The target was a ketosteroid isomerase homolog from Alphaproteobacteria: MFEEKKKVAMRGAASALALGVLVAGSAQADDGGAAGVSMVSSAFYAALNDMLAGTPVSNEIAPLWLDADGVTAQHPIGGRDIGLNTLAGAFDGVASLAEGGEIALQDQAIAIFGDTAVETGVETGQATLAGKEIALEYRVTNVYTRTEDGWRMVHHHTDLSAPIIDLLASLHQ

The starting design was a 68-residue minibinder: MTRKEVNLILYLKFKELKELIQRSGLKDPKDRKRARKIAREILKILEDNGVDDPYAKFQRKVSKEVLA

Predicted starting complex, target first:
């Protein structure tokens, strides 16, 4: 079972009675299936909800991602961030605008192709950004890779959000 | 302006700066000229408004690198 080493008391399942080891842990470990992807996804969306409350979240976001130069995020306002420090910092940029909101992933689907997982769905909710209330509704794709410590995000991409883009364009003039 | 309005202006300018850097590493002289102008604007806004949120440090670092 998951293991990592030291955490989980545990589950009620006997999934593999493989020789458990060391592990002690557990735990976590290793969940190489869709449930493991869903756990990382849930932590990502929890961080996005903290972001919409105005909290800087780069420290919540960064551990969910692979620490590699090629990771990317493409946002509802457009633009692309390449590399973990840049993309995690971009969520702090959004937090600096945010004054409340809620976001959830609807219609979640997770497909696993070897060591890659692809998650799709629709991000829905609402936010107040720079004093304006905005509805959130746009498709998303999140991509994960398997590592020895579990799944890590490598890519996040949404549709462009016309309400967000229009807000920002009206203020830029 | 409110702090959120200042933060929005910084967000938009920094988004453009990142896009210019990503296009060619600033090898195109027109992109480099625009990026340096934006970097100076970002630094001035950060200083004039005393912006110290966690993202401001990163914006300052990148803007100074563009001007170096």
């Amino acid at each position: 079972m998951f293991e990592e080493k030291k955490k989980v008391a545990m589950r009620g399942a006997a999934s593999a009675l493989a020789l458990g080891v060391l592990v002690a842990g557990s735990a976590q470990a290793d969940d190489g299936g869709a449930a493991g992807v869903s756990m990382v996804s849930s932590a990502f969306y929890a961080a996005l909800n903290d972001m919409l409350a105005g909290t800087p979240v780069s420290n919540e976001i960064a551990p969910l991602w692979l620490d590699a130069d090629g990771v990317t995020a493409q946002h509802p306002i457009g633009g692309r961030d390449i590399g973990l420090n840049t993309l995690a910092g971009a969520f702090d940029g959004v937090a600096s605008l945010a004054e409340g909101g809620e976001i959830a992933l609807q219609d979640q689907a997770i497909a696993i192709f070897g060591d890659t997982a692809v998650e799709t769905g629709v991000e829905t909710g609402q936010a107040t950004l720079a004093g304006k209330e905005i509805a959130l509704e746009y498709r998303v794709t999140n991509v994960y890779t398997r590592t020895e410590d579990g799944w890590r995000m490598v890519h996040h991409h949404t549709d462009l959000s016309a309400p967000i883009i229009d807000l920002l364009a009206s203020l830029h003039q | 302006m409110t702090r959120k309005e200042v933060n929005l202006i910084l967000y938009l300018k920094f988004k453009e700066l990142k896009e210019l850097i990503q296009r060619s590493g600033l090898k195109d002289p027109k992109d480099r000229k625009r990026a340096r102008k934006i970097a100076r604007e970002i630094l001035k806004i950060l200083e004039d408004n005393g912006v110290d949120d966690p993202y401001a440090k990163f914006q300052r670092k990148v803007s100074k690198e563009v001007l170096a």

The target's site combined a helical face, including Thr86, Gly89, Gly93 and Leu97, with a loop bearing Ile77, Arg80 and Asp81 and a patch formed by Leu168, Leu171 and His172. The binder met it with its first and third helices. All structures and binding effects described here were computed, not measured in a laboratory.

Each variant was compared with the reference, the best design up to that point.

## Positions 11 and 12

With phenylalanine in place of the binder's Tyr11 and histidine in place of Leu12, predicted affinity fell sharply. In the first helix, Tyr11 had rested against the target's Ile77, Gly93 and Leu97, and Leu12 against Leu168 and His172. The variant could not be placed reliably. A polar imidazole may have suited this largely hydrophobic surface poorly, but the two substitutions were not separated.

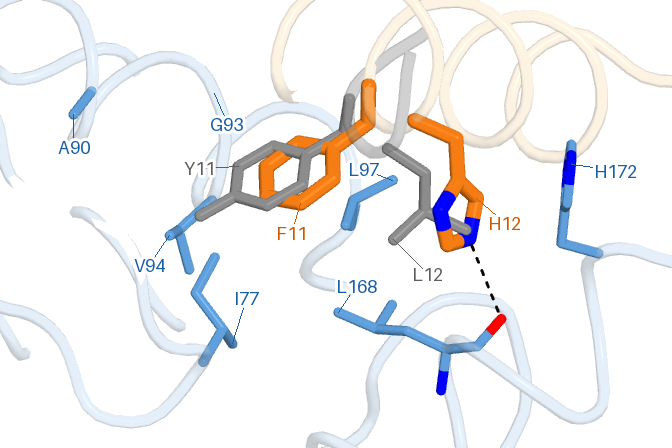
Phenylalanine for Tyr11 and histidine for Leu12 near Ile77, Leu97 and Leu168, with old side chains gray, new ones orange and target residues blue. These views use one predicted model apiece and draw its polar contacts as dashes; only those that persist from model to model count as bonds in the text.

## Positions 8 and 55

Methionine in place of the binder's Leu8, with lysine in place of Tyr55, was computed to be highly unfavorable. Leu8 had nestled among the target's Leu97, Leu168 and Leu171, while Tyr55, in the third helix, had covered Gly89, Asp92 and Gly93. No dependable binding mode emerged. Glycines leave a helix surface open to a flat ring, which a flexible lysine probably replaced badly, though methionine may also have contributed.

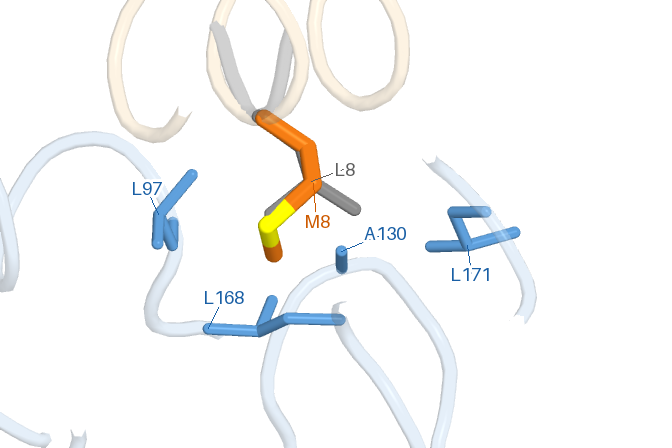
Methionine for Leu8, laid onto the earlier pose, near the target's Leu97, Leu168 and Leu171.

## Position 15

Leucine in place of the binder's Lys15 was predicted to boost binding. The lysine had lain against the target's Ile77 and Gly78; leucine touched only Ile77, presumably a better partner for an uncharged hydrocarbon side chain. Elsewhere, the binder's Phe58 gained contact with Gly89, while its Lys4 lost a hydrogen bond to Ser96 and contact with Leu97. This variant became the reference.

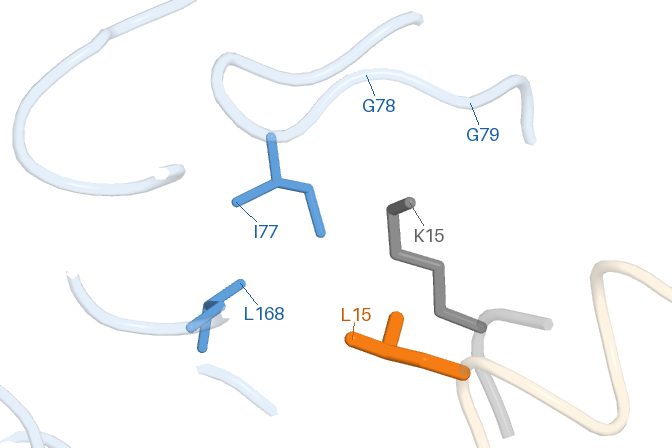
Leucine for Lys15 beside the target's Ile77 and Gly78.

## Positions 18 and 55

The modelled interaction got much weaker with arginine in place of the binder's Lys18 and aspartate in place of Tyr55. Lys18 had formed a salt bridge with the target's Asp81, and the variant's position on the target was uncertain. Arginine preserved the charge, so suspicion fell more on aspartate, which removed a ring and could have been repelled by the target's Asp92.

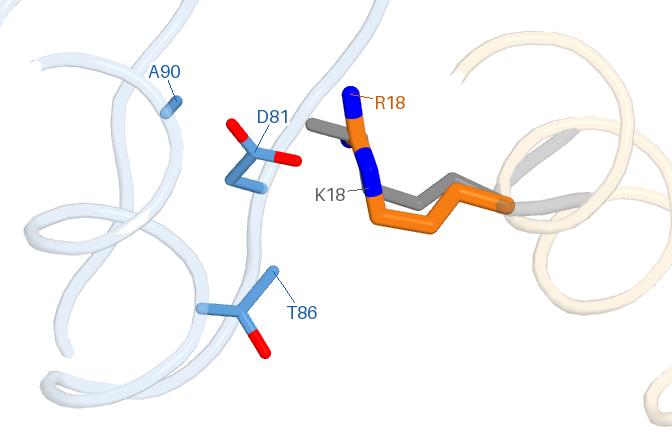
Arginine for Lys18, laid onto the earlier pose, near the target's Asp81 and Thr86.

## Positions 7 and 11

Aspartate in place of the binder's Asn7, together with phenylalanine in place of Tyr11, was predicted to destabilize the complex severely. Asn7 had hydrogen-bonded to the backbone of the target's Ser96, and Tyr11 had by then settled against Gly93, Leu97 and Leu168. Again, no reliable arrangement was found. Aspartate lacks asparagine's amide donor, a plausible reason for the loss.

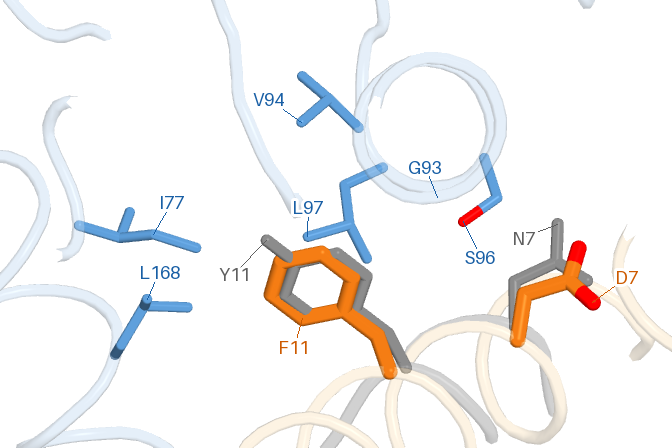
Phenylalanine for Tyr11 and aspartate for Asn7 near the target's Gly93, Ser96 and Leu97.

## Positions 11 and 12

Predicted affinity rose with phenylalanine in place of both Tyr11 and Leu12 of the binder. Phe11 kept the tyrosine's partners, and Phe12 added the target's His172 to the leucine's contacts with Leu168 and Leu171. Two nonpolar rings apparently suited this patch, although the binder's Lys4 lost contact with Glu99 and its Tyr55 with Gly89. Both substitutions were carried forward. Phe11 was evidently acceptable, pointing to its companions as the likelier causes of the earlier losses.

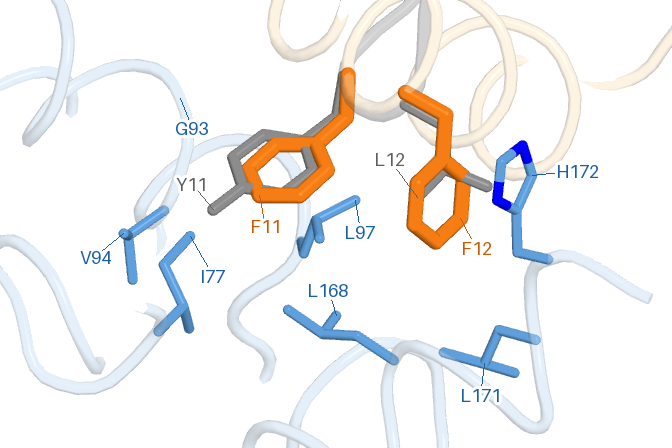
Phenylalanine for Tyr11 and Leu12 near the target's Leu97, Leu168, Leu171 and His172.

## Positions 12 and 22

Asparagine in place of the binder's Phe12, with glutamate in place of Gln22, was predicted to diminish binding greatly. Asn12 touched the target's Leu168 and hydrogen-bonded to its backbone, but gave up Leu171 and His172. In the first helix, Glu22 traded glutamine's hydrogen bond to the Arg80 backbone for a salt bridge with that residue. The new polar bonds probably could not repay the lost hydrophobic cover.

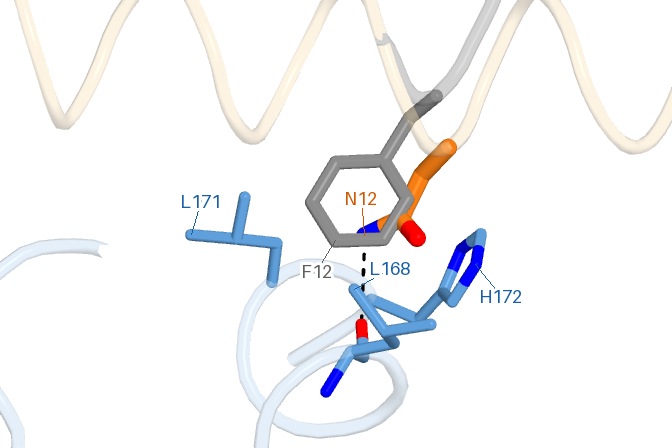
Asparagine for Phe12 beside the target's Leu168, Leu171 and His172.

## Positions 14 and 22

Histidine in place of the binder's Phe14, with asparagine in place of Gln22, was computed to be favorable. Neither residue at position 14 touched the target consistently in this comparison, and the shorter amide kept the bond to the Arg80 backbone. The binder's Phe58 lost contact with Asn85. The contacts did not explain the gain, but both substitutions entered the reference.

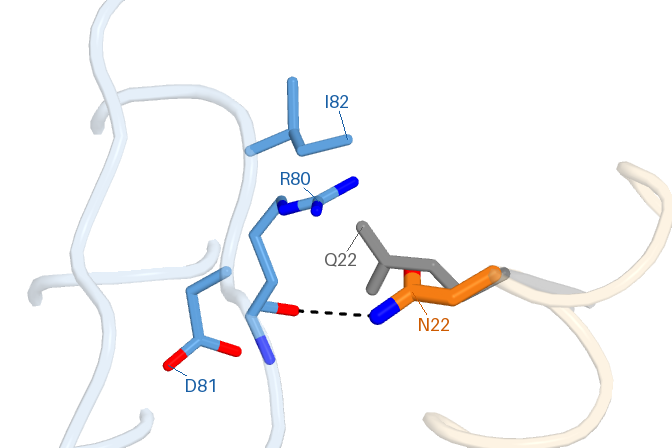
Asparagine for Gln22 near the target's Arg80, Asp81 and Ile82.

## Positions 55 and 59

With phenylalanine in place of the binder's Tyr55 and leucine in place of Gln59, the modelled interaction got stronger. The ring still lay on the target's Asp92 and Gly93, and position 59, also in the third helix, made no persistent contact before or after. The binder's Phe11 newly reached Val94, hinting at a subtle reseating that could not be assigned to either substitution. Both were kept.

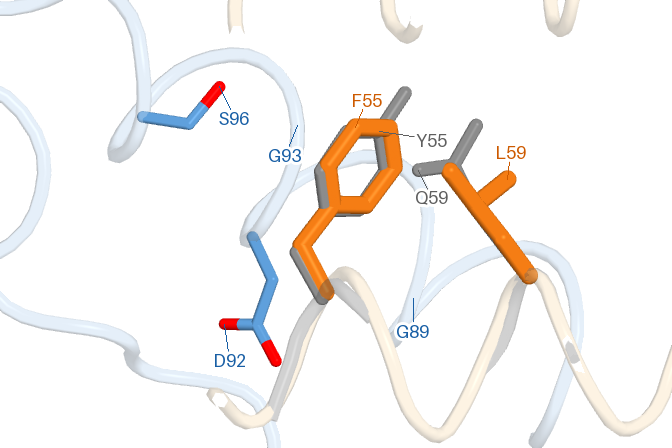
Phenylalanine for Tyr55 and leucine for Gln59, with the target's Gly89, Asp92 and Gly93.

## Positions 12 and 61

Leucine in place of the binder's Phe12, with glutamine in place of Lys61, left predicted affinity essentially unchanged. Leucine kept the target's His172 but lost Leu168 and Leu171, while position 61 only grazed Asn85 in either form. A smaller hydrophobic residue thus seemed tolerable at position 12. The reference stayed as it was.

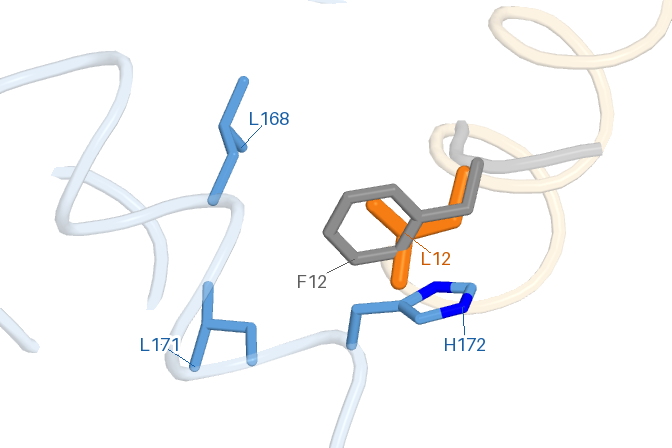
Leucine for Phe12 near the target's Leu168, Leu171 and His172.

## Positions 12 and 18

Leucine in place of the binder's Phe12, now with aspartate in place of Lys18, was computed to be strongly unfavorable. Leu12 again held only the target's His172. Asp18 replaced the salt bridge to Asp81 with two neighboring negative charges. Since leucine had just been tolerated, the charge reversal was the likely cause.

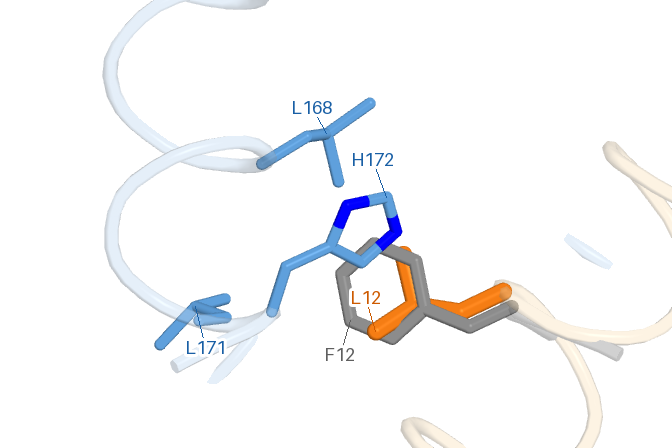
Leucine for Phe12, with the target's Leu168, Leu171 and His172.

## Positions 7 and 54

Predicted affinity dropped steeply with aspartate in place of the binder's Asn7 and phenylalanine in place of Pro54. Asp7 lost the backbone hydrogen bond and merely brushed the target's Ser96 and Leu97. In the third helix, Phe54 met the target's Pro56, as proline had. The bulky ring could not be cleared of blame, but Asp7 had now accompanied two large losses.

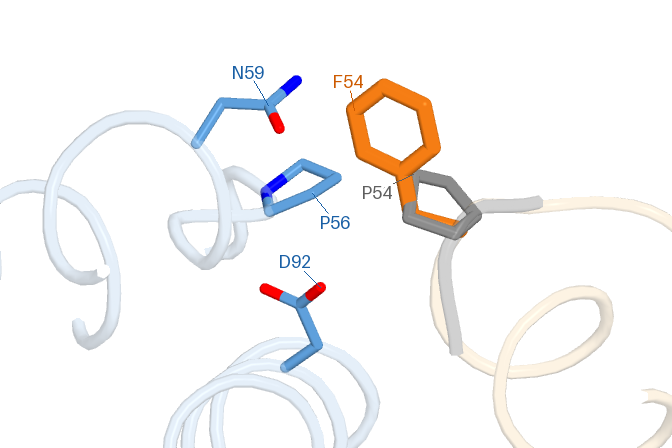
Phenylalanine for Pro54 near the target's Pro56, Asn59 and Asp92.

## Positions 54 and 55

Alanine in place of the binder's Pro54, with histidine in place of Phe55, made little difference to the modelled interaction. Ala54 kept the target's Pro56 and added Asp92, while His55 covered Asp92 and Gly93 as phenylalanine had. Ring shape seemed to matter more there than hydrophobicity. Neither substitution was kept.

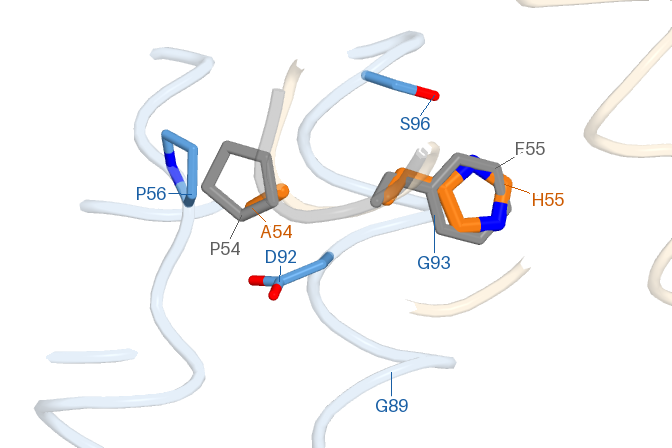
Histidine for Phe55 and alanine for Pro54 near the target's Pro56, Asp92 and Gly93.

## Positions 14 and 18

Valine in place of the binder's His14, with histidine in place of Lys18, was predicted to destabilize the complex markedly. In the current reference His14 touched the target's Ala90, a contact valine did not maintain. His18, shorter than lysine and mostly uncharged, left Asp81 for Thr86. The missing salt bridge probably mattered, though valine's poor helix propensity may have added to the loss.

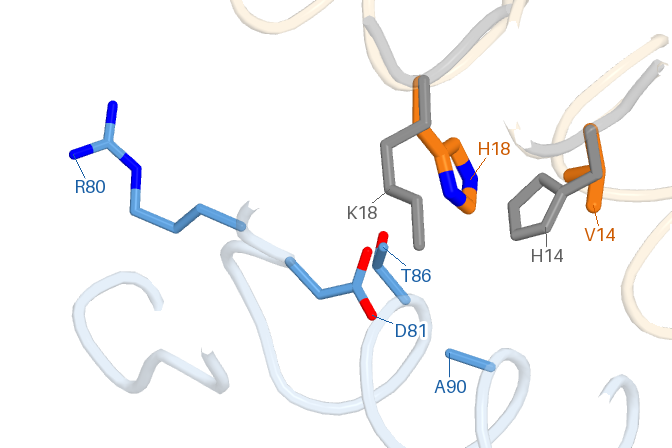
Histidine for Lys18 and valine for His14 near the target's Asp81, Thr86 and Ala90.

## Position 58

On its own, asparagine in place of the binder's Phe58 was predicted to diminish binding substantially. The third-helix ring had spanned the target's Thr86 and Gly89. Asparagine kept Gly89 and hydrogen-bonded to the Asn85 backbone, but lost Thr86. The new bond was apparently a poor exchange for broad nonpolar packing.

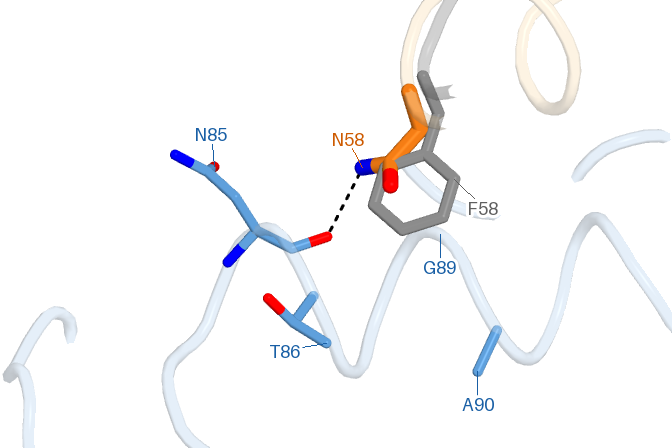
Asparagine for Phe58 beside the target's Asn85, Thr86 and Gly89.

## Position 55

Tyrosine in place of the binder's Phe55 was computed to be about neutral, and the reference stood. Both rings lay against the target's Asp92 and Gly93. The hydroxyl seemed unimportant, suggesting that the earlier gain owed something to Leu59, perhaps through the binder's own fold.

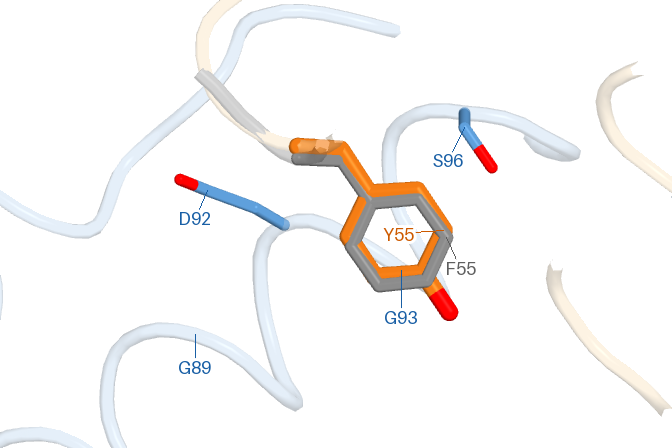
Tyrosine for Phe55 near the target's Gly89, Asp92 and Gly93.

## What the target wants

The best design overall: MTRKEVNLILFFKHLELKELINRSGLKDPKDRKRARKIAREILKILEDNGVDDPFAKFLRKVSKEVLA

It carried Phe11, Phe12, His14, Leu15, Asn22, Phe55 and Leu59. Its interface was modelled with confidence, and its predicted binding was far stronger than that of the starting design.

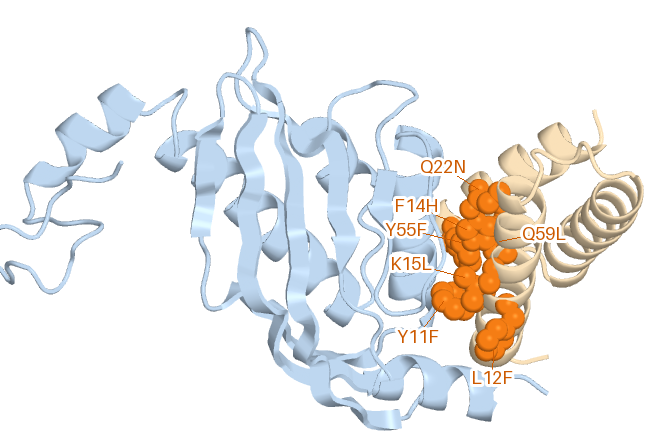
The final complex, with the target pale blue, the binder pale orange and side chains that differ from the start as orange spheres.

The predictions favored a hydrophobic first-helix face: binder Leu8 and Phe11 around the target's Leu97, phenylalanine or leucine at position 12 by His172, and Leu15 against Ile77. On the third helix, they favored rings over the target's glycines, with phenylalanine, tyrosine or histidine at binder position 55 and phenylalanine at 58.

Around this core, the favored designs kept binder Asn7 bonded to the Ser96 backbone, Lys18 paired with Asp81, and a neutral amide at position 22 reaching the Arg80 backbone.

The predictions argued most directly against asparagine at binder position 58. From paired substitutions, they also cautioned against polar residues at 12, aspartate at 7, losing the lysine at 18, and lysine or aspartate at 55. New hydrogen bonds were not computed to make up for lost hydrophobic packing.